Researcher: The target is the chromosomal replication initiator protein DnaA from Anaerotignum sp. The sequence used is: MTASKRSNNIAYPRQIAMYLSRQMLDLSLPKLGEHFGGRDHTTIIHGINKIQENLKTDKNLQNVIFELENRIKGE

The starting antibody Fv, numbered sequentially along each chain, is: VH: EVQLVESGGGLVQPGGSLRLSCAASEFNIRDYFMSWVRQAPGKGLEWVSVIFLSGVIYYADSVKGRFTISRDNSKNTLYLQMNSLRAEDTGVYYCARHRGRSFYYWGQGTLVTVSS VL: DIQMTQSPSSLSASVGDRVTITCQASQDVRKYLNWYQQKPGKAPKLLIFDANKLQTGVPSRFSASGSGTDFTFTISSLQPEDIATYYCHQNKQPPATFGQGTRLEIK

Backbone model:
Amino acid sequence: MTASKRSNNIAYPRQIAMYLSRQMLDLSLPKLGEHFGGRDHTTIIHGINKIQENLKTDKNLQNVIFELENRIKGE
Amino acid sequence: EVQLVESGGGLVQPGGSLRLSCAASEFNIRDYFMSWVRQAPGKGLEWVSVIFLSGVIYYADSVKGRFTISRDNSKNTLYLQMNSLRAEDTGVYYCARHRGRSFYYWGQGTLVTVSS
Amino acid sequence: DIQMTQSPSSLSASVGDRVTITCQASQDVRKYLNWYQQKPGKAPKLLIFDANKLQTGVPSRFSASGSGTDFTFTISSLQPEDIATYYCHQNKQPPATFGQGTRLEIK
């Protein structure tokens, strides 16, 4: 099993955005699908779950989330 | 005015447990990064844990697996559940609300003593 | 993890003296470096945030500078009430870390 640390250049940043939109803005799955190119609920749920799972161990992702949440707070 | 009030400190034997509380007023704890910071007697400050706006949590390696940070938004209260306590966990525990990346708002601290 | 090394560990100075404390990060923390004052039995008090910004209500004799890895905190004219321990703190990324502290005393 390959244990790559590299993020997908396009899908992973999108999944981070889905995660933060759900967690911080309480957007519904239909609303999230609307904002993310009409994606279905299964794709949205998969993206969110991937981020939640990776946050347990991926230090780089943890730092990215920290930076993004600080920017969203506007401070 | 923003206020943070810690409670739940006390004397406990090694291996024991305590739950610290930090009651917040004049803001909603859900909207801010919240941290616990501790200080052993006569020593410097040591960050313990943070809970993010999103609910993401980090711990210092020294407490990971033993301590659990949480919040109850309906009670506007931050908690630190401390299990498997050790002598080196002795100290004053402060809660802090982040202001950007700084800790502007601090509670008065609550003393935890882990001793036989 | 980012280590913060603070110098000196303790310092004795006279009223009116210029006091300088330094803080070095083991890696780039950009501007995310803060300075706190702590008096015995009290919680820390934020003096300087984001490397060089003076917190509201903090006397103008306090100042700080730096970015990246090397930071300096200055009291331009030491006052008796400045007896305290001073800490630098990085919060560029978790885990947040503090310097070891500088205990400042009046001669």

Modeller: Every structure and binding effect here is computed rather than measured.

Researcher: The first mutant pairs heavy R101→K in CDR-H3 with light K92→L in CDR-L3. What happens?

Modeller: Predicted binding is reduced, so the starting design remains the current lead. Heavy R101 forms a salt bridge with target E67 and lies against target N70, while light K92 only grazes target F66. Lysine keeps arginine's charge but lacks its broad guanidinium group, which may matter here. The mutant cannot be placed reliably, though, and either substitution could be responsible.

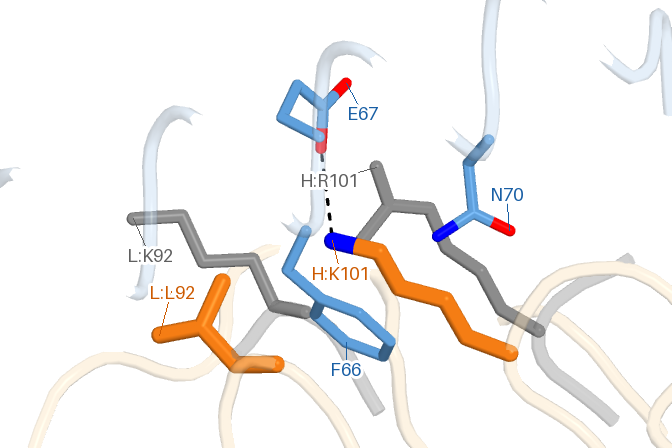
Heavy R101→K and light K92→L near target F66, E67 and N70, with old side chains gray, new ones orange and target residues blue. Dashes in these pictures mark polar contacts in a single prediction; a bond that most other predictions lack is treated as absent in the text.

Researcher: What about heavy S54→N, in CDR-H2?

Modeller: The modelled interaction gets much weaker. The serine hydrogen-bonds to target Q23 and E69 through its backbone, and to E69 through its hydroxyl. No dependable pose emerges with asparagine. It is also polar, so the likely problem is that a larger amide cannot reproduce the small hydroxyl's fit.

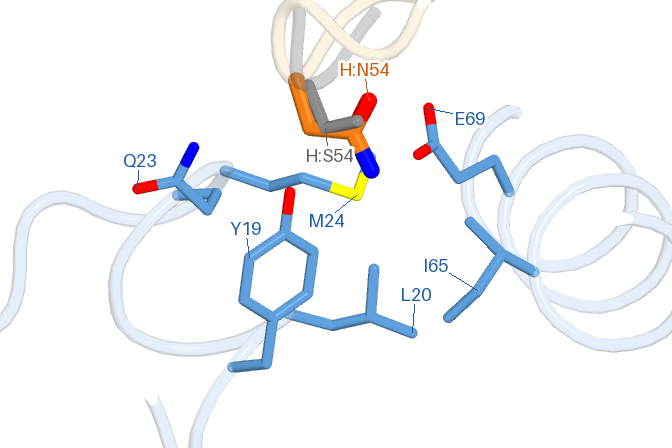
Heavy S54→N, laid onto the earlier design's pose, among target residues including Q23, M24 and E69.

Researcher: And heavy F52→A with heavy L53→E, in the same loop?

Modeller: Predicted binding is essentially unchanged, and neither is kept. Heavy F52 rests on target I65, F66 and E69, whereas alanine hardly reaches E69. Heavy E53 gives up leucine's packing on target M24 and its backbone bond to target E69, but stays against target K73 and adds a salt bridge to it.

Nearby, heavy V56 gains contact with target E69, and heavy Y58 packs against target F66 and bonds to its backbone. Heavy Y32 leaves target K73, and heavy S54 loses its backbone bond to target E69. Gains and losses appear to cancel.

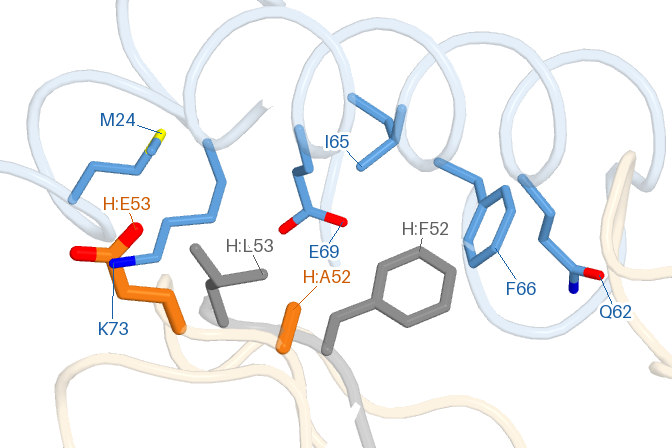
Heavy F52→A and L53→E beside target M24, I65, F66, E69 and K73.

Researcher: How does heavy Y32→F in CDR-H1 fare together with heavy S54→A?

Modeller: That pair is predicted to destabilize the complex. Each substitution removes a hydroxyl, one from the ring lying against target K73 and one from the serine bonded to target E69. Losing the serine's bond is a plausible cause, but the mutant's pose is uncertain and the two effects cannot be separated.

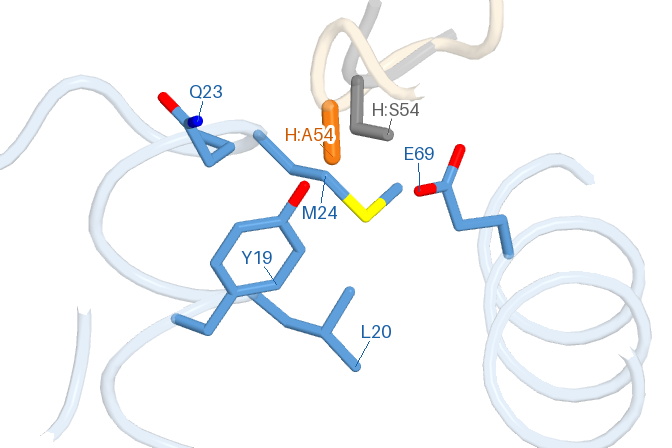
Heavy S54→A with target Y19, L20, Q23, M24 and E69.

Researcher: What comes of heavy V56→T and heavy Y58→W, both in CDR-H2?

Modeller: The modelled interaction gets stronger, and this mutant becomes the current lead. Heavy V56 simply leans on target Y19. Threonine has a similar branched shape plus a hydroxyl, and it hydrogen-bonds to Y19 while packing against target L55. Heavy W58 loses tyrosine's bond to the backbone of target Q62, but its wider ring covers target K59 as well as Q62. Either change, or both, could supply the gain.

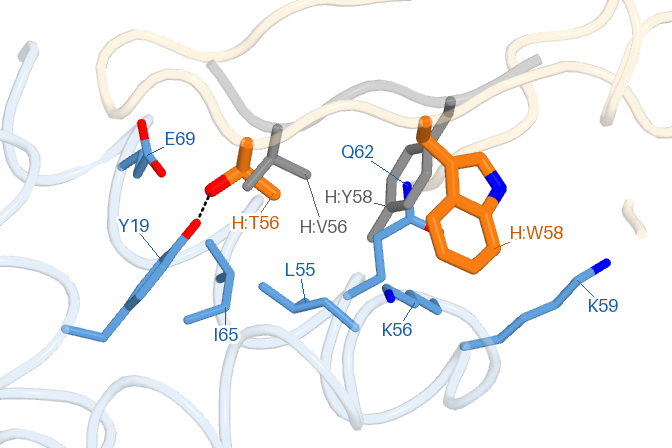
Heavy V56→T and Y58→W near target Y19, L55, K59 and Q62.

Researcher: On that background, what does light Q93→N in CDR-L3 do?

Modeller: Predicted binding is sharply reduced. Asparagine is one methylene shorter, yet it sits against target N63 as glutamine does. Elsewhere, the salt bridge between heavy R30 and target D26 disappears. That may reflect a shift in how the antibody sits, but the contacts do not really explain so large a drop.

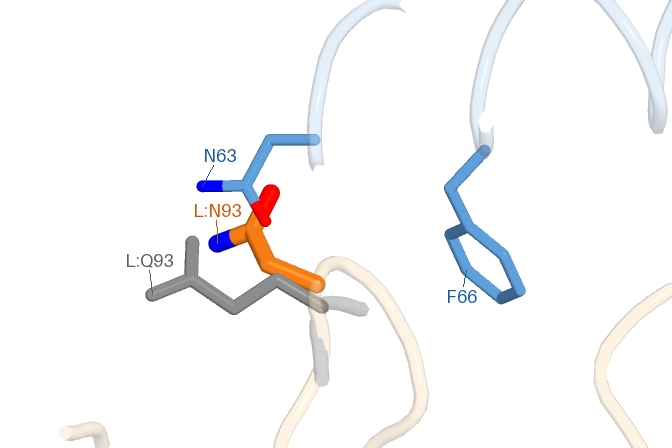
Light Q93→N beside target N63 and F66.

Researcher: And heavy G100→Y, in CDR-H3?

Modeller: It weakens the modelled interaction. The glycine backbone hydrogen-bonds to target E75, whereas tyrosine only brushes target N70 and E75. Heavy R30 also loses its salt bridge to target D26, and heavy S54 its packing against target Q23. Having no side chain probably lets glycine bring the loop close.

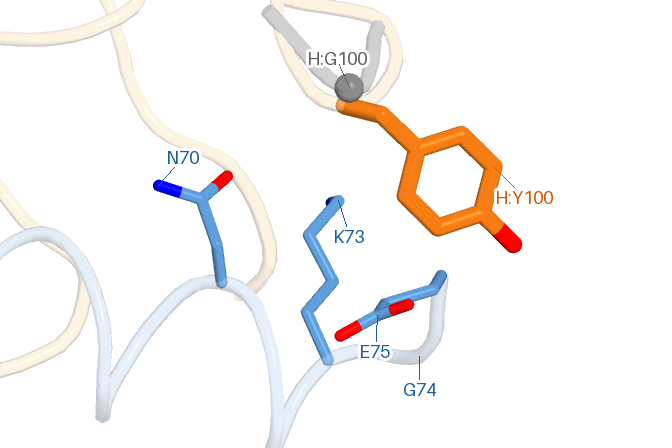
Heavy G100→Y with target N70, K73, G74 and E75.

Researcher: What is the effect of light N91→D, in CDR-L3?

Modeller: It is predicted to destabilize the complex severely. Light N91 lies against target F66. Aspartate is nearly the same size but charged, and sheltering a charge from water beside a nonpolar ring is costly. That remains an inference, since the mutant has no trustworthy pose.

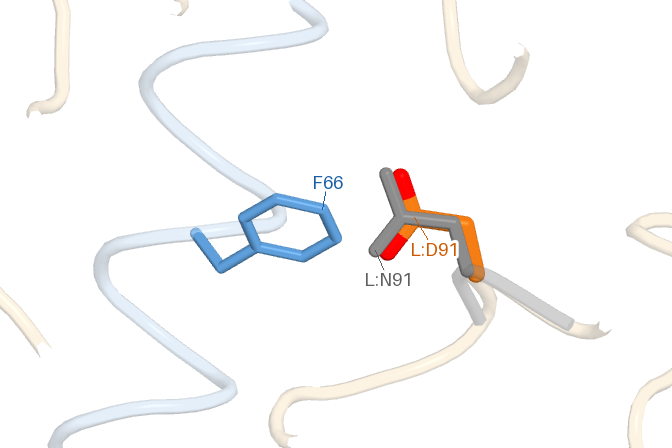
Light N91→D next to target F66.

Researcher: Suppose heavy L53→Y is combined with heavy G100→N.

Modeller: Then predicted binding is reduced. Heavy Y53 still meets target M24 and K73 but lacks the backbone bond to target E69. Heavy N100 skims target G74 and E75 without glycine's hydrogen bond. Heavy R30, Y32 and R101 also lose their respective contacts with target D26, K73 and F66. This fits a preference for glycine at heavy 100, although the tyrosine may contribute.

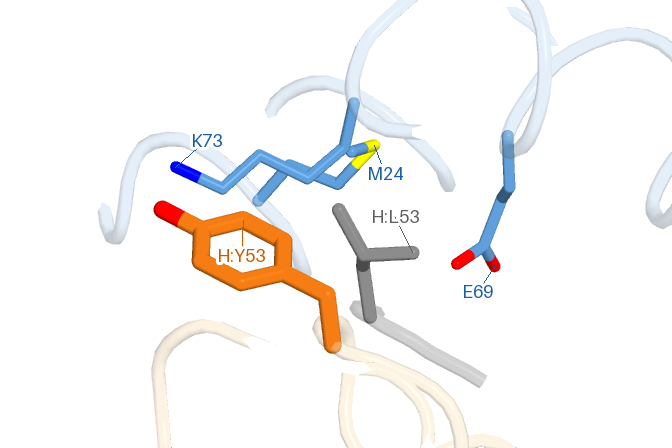
Heavy L53→Y near target M24, E69 and K73.

Researcher: What about heavy Y32→A with heavy T56→V?

Modeller: The modelled interaction becomes far weaker. Alanine removes the ring that lies along target K73, and returning to valine removes the hydroxyl that bonds to target Y19. Both losses could matter, and the prediction settles on no clear arrangement.

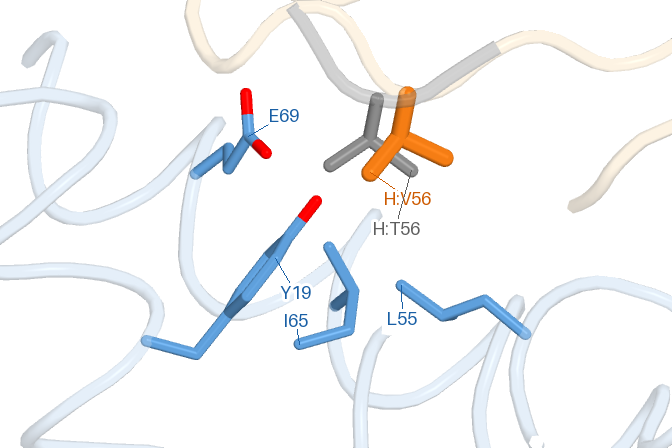
Heavy T56→V among target Y19, L55, I65 and E69.

Researcher: How does light P95→Q in CDR-L3 turn out?

Modeller: Predicted binding is greatly reduced. Light P95 has no consistent contact with the target and the mutant's placement is unresolved, so contacts offer no explanation. Proline restricts the backbone, and may hold the loop so that neighbouring light P94 meets target F66.

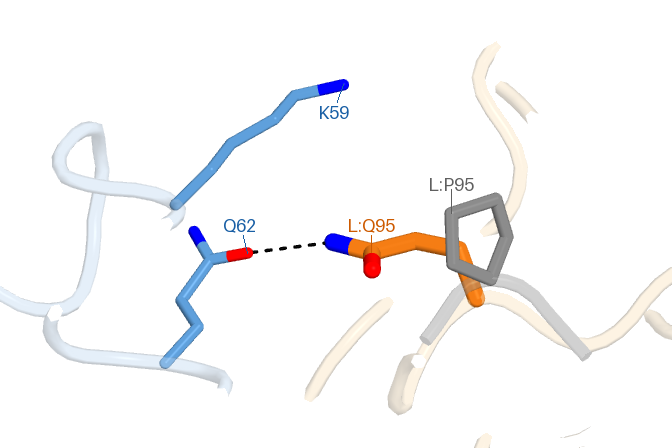
Light P95→Q with target K59 and Q62.

Researcher: And heavy Y32→F, this time with heavy S54→V?

Modeller: These are predicted to destabilize the complex strongly. In the current lead, heavy S54 nestles against target Q23 and M24 while bonding to Q23 and E69. Valine adds bulk and has no hydroxyl, whereas phenylalanine at heavy 32 retains a ring for target K73. The serine's replacement is the likelier cause, though no reliable structure confirms it.

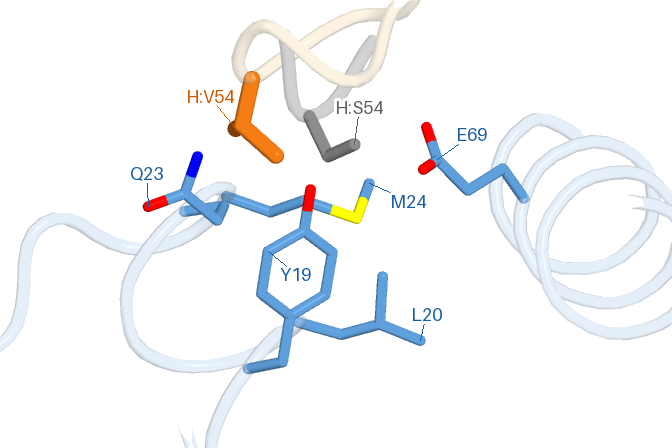
Heavy S54→V, superimposed on the earlier design's pose, near target Q23, M24 and E69.

Researcher: What follows from heavy R99→N in CDR-H3 plus light K92→V?

Modeller: A much weaker modelled interaction. Heavy R99 only just reaches target E75, and light K92 is similarly peripheral to target F66. Such marginal contacts do not account for the result, and the mutant cannot be positioned with confidence. Removing two positive charges or disturbing the loops' shapes might be involved.

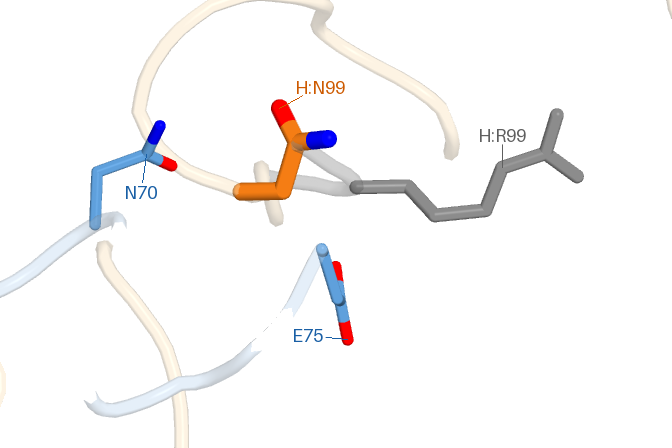
Heavy R99→N beside target N70 and E75.

Researcher: How about heavy D31→S in CDR-H1 with heavy S54→A?

Modeller: Predicted binding is reduced by a wide margin. Heavy D31 bonds to target K73 through its backbone, which serine could also do in principle. Alanine at heavy 54, however, cannot replace the hydroxyl bond to target E69. The mutant's geometry is uncertain, but suspicion again falls on losing heavy S54.

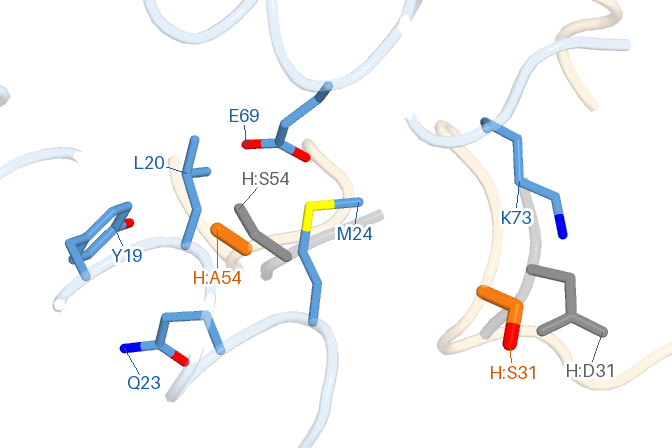
Heavy D31→S and S54→A with target Q23, M24, E69 and K73.

Researcher: What does heavy D31→S do alone?

Modeller: It is predicted to stabilize the complex, and it joins heavy T56 and W58 in the current lead. The backbone bond to target K73 is present before and after, so the contacts do not explain the gain. A small neutral side chain may be easier to accommodate. The result also points to heavy S54→A as the damaging half of the previous pair.

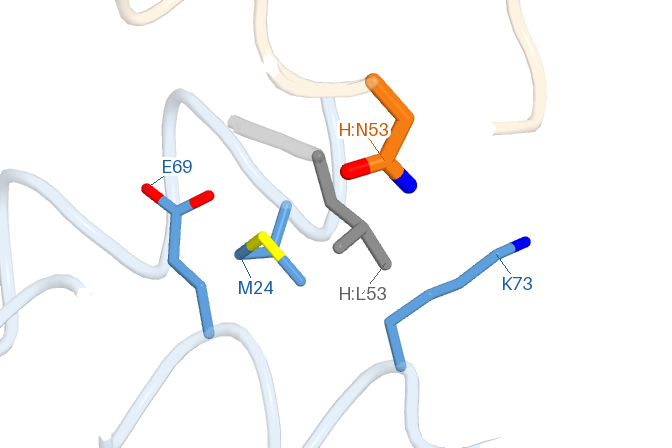
Heavy L53→N near target M24, E69 and K73.

Researcher: One mutant belongs just before that one, made while the current lead still has heavy D31: heavy L53→N with light P95→L. How does it compare with that lead?

Modeller: Its modelled interaction is far weaker, and neither substitution is carried forward. Asparagine puts a polar group where leucine packs against target M24 and K73, and the light loop again loses its proline. No firm pose emerges, and either change could be responsible. Heavy D31→S is therefore added to a lead that retains heavy L53 and light P95.

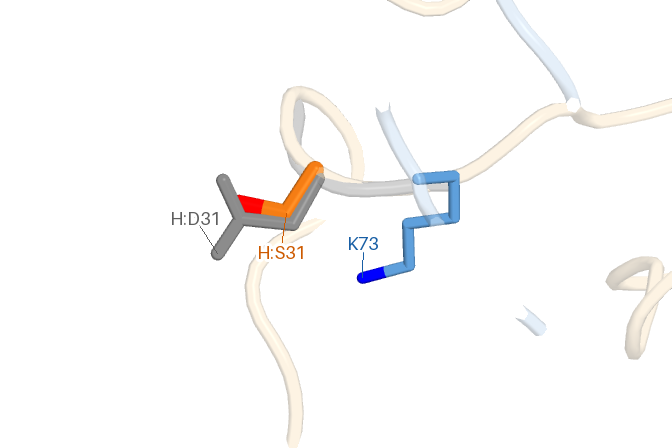
Heavy D31→S next to target K73.

Researcher: With heavy S31 in place, what does heavy R99→K do?

Modeller: Predicted binding stays about the same, so arginine is retained. Both positive side chains make only glancing contact with target E75. A hydrogen bond appears between heavy K64 and the backbone of target K56, without evident benefit.

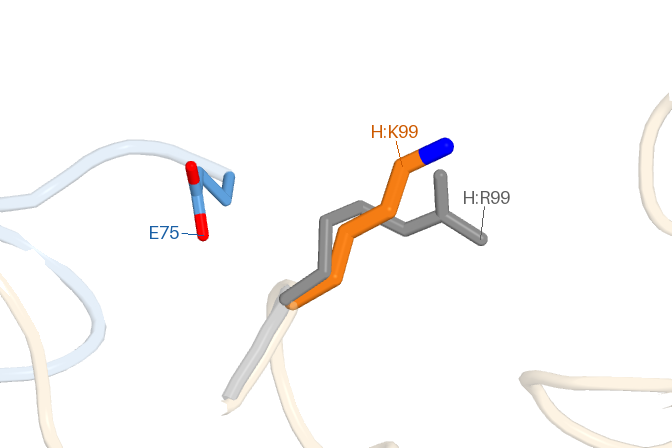
Heavy R99→K beside target E75.

Researcher: And heavy W58→I, in CDR-H2?

Modeller: Predicted binding is greatly improved, making this the current lead. Tryptophan spans target K59 and Q62, while isoleucine packs against Q62 alone, so added contact is not the explanation. A compact, branched side chain may fit against this helix with less strain than a large ring.

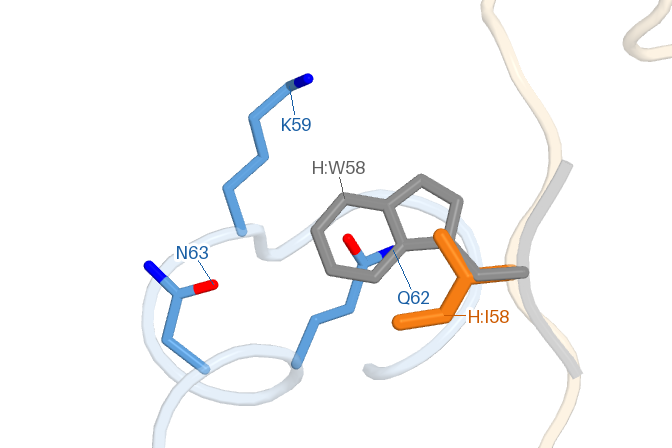
Heavy W58→I near target K59, Q62 and N63.

Researcher: Which design is best overall?

Modeller: The one carrying heavy D31→S, V56→T and Y58→I, whose modelled interaction is much stronger than the starting design's and whose interface is confidently predicted: VH: EVQLVESGGGLVQPGGSLRLSCAASEFNIRSYFMSWVRQAPGKGLEWVSVIFLSGTIIYADSVKGRFTISRDNSKNTLYLQMNSLRAEDTGVYYCARHRGRSFYYWGQGTLVTVSS VL: DIQMTQSPSSLSASVGDRVTITCQASQDVRKYLNWYQQKPGKAPKLLIFDANKLQTGVPSRFSASGSGTDFTFTISSLQPEDIATYYCHQNKQPPATFGQGTRLEIK

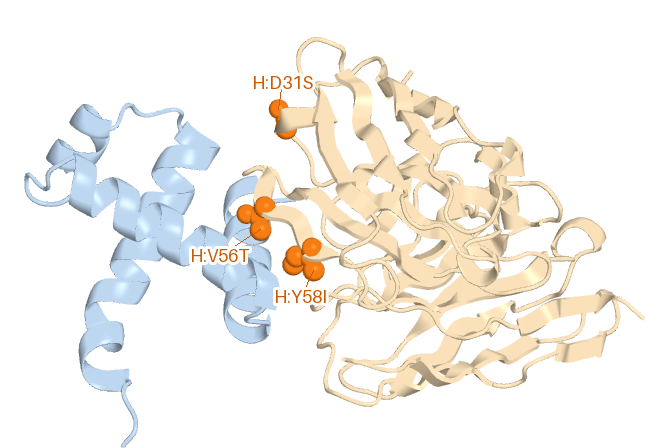
The final complex, with the target pale blue, the binder pale orange and side chains that differ from the start as orange spheres.

Researcher: What does this target want from a binder?

Modeller: The predictions favor nonpolar packing around target I65, F66 and K73, supplied by heavy Y32, F33, F52 and L53 and light P94, although alanine and glutamate together are tolerated at heavy 52 and 53. Salt bridges surround this patch: heavy R30 to target D26, heavy R101 and light R30 to target E67, and light D1 to target K59.

They also favor compact side chains on the heavy chain: serine at 54 for target E69, threonine at 56 for target Y19, isoleucine at 58 against target Q62, serine at 31 by target K73, and glycine at 100 by target E75. They argue against replacing heavy S54, enlarging heavy G100, making light N91 acidic, shortening light Q93 or removing light P95, which seems to matter even without steady target contact.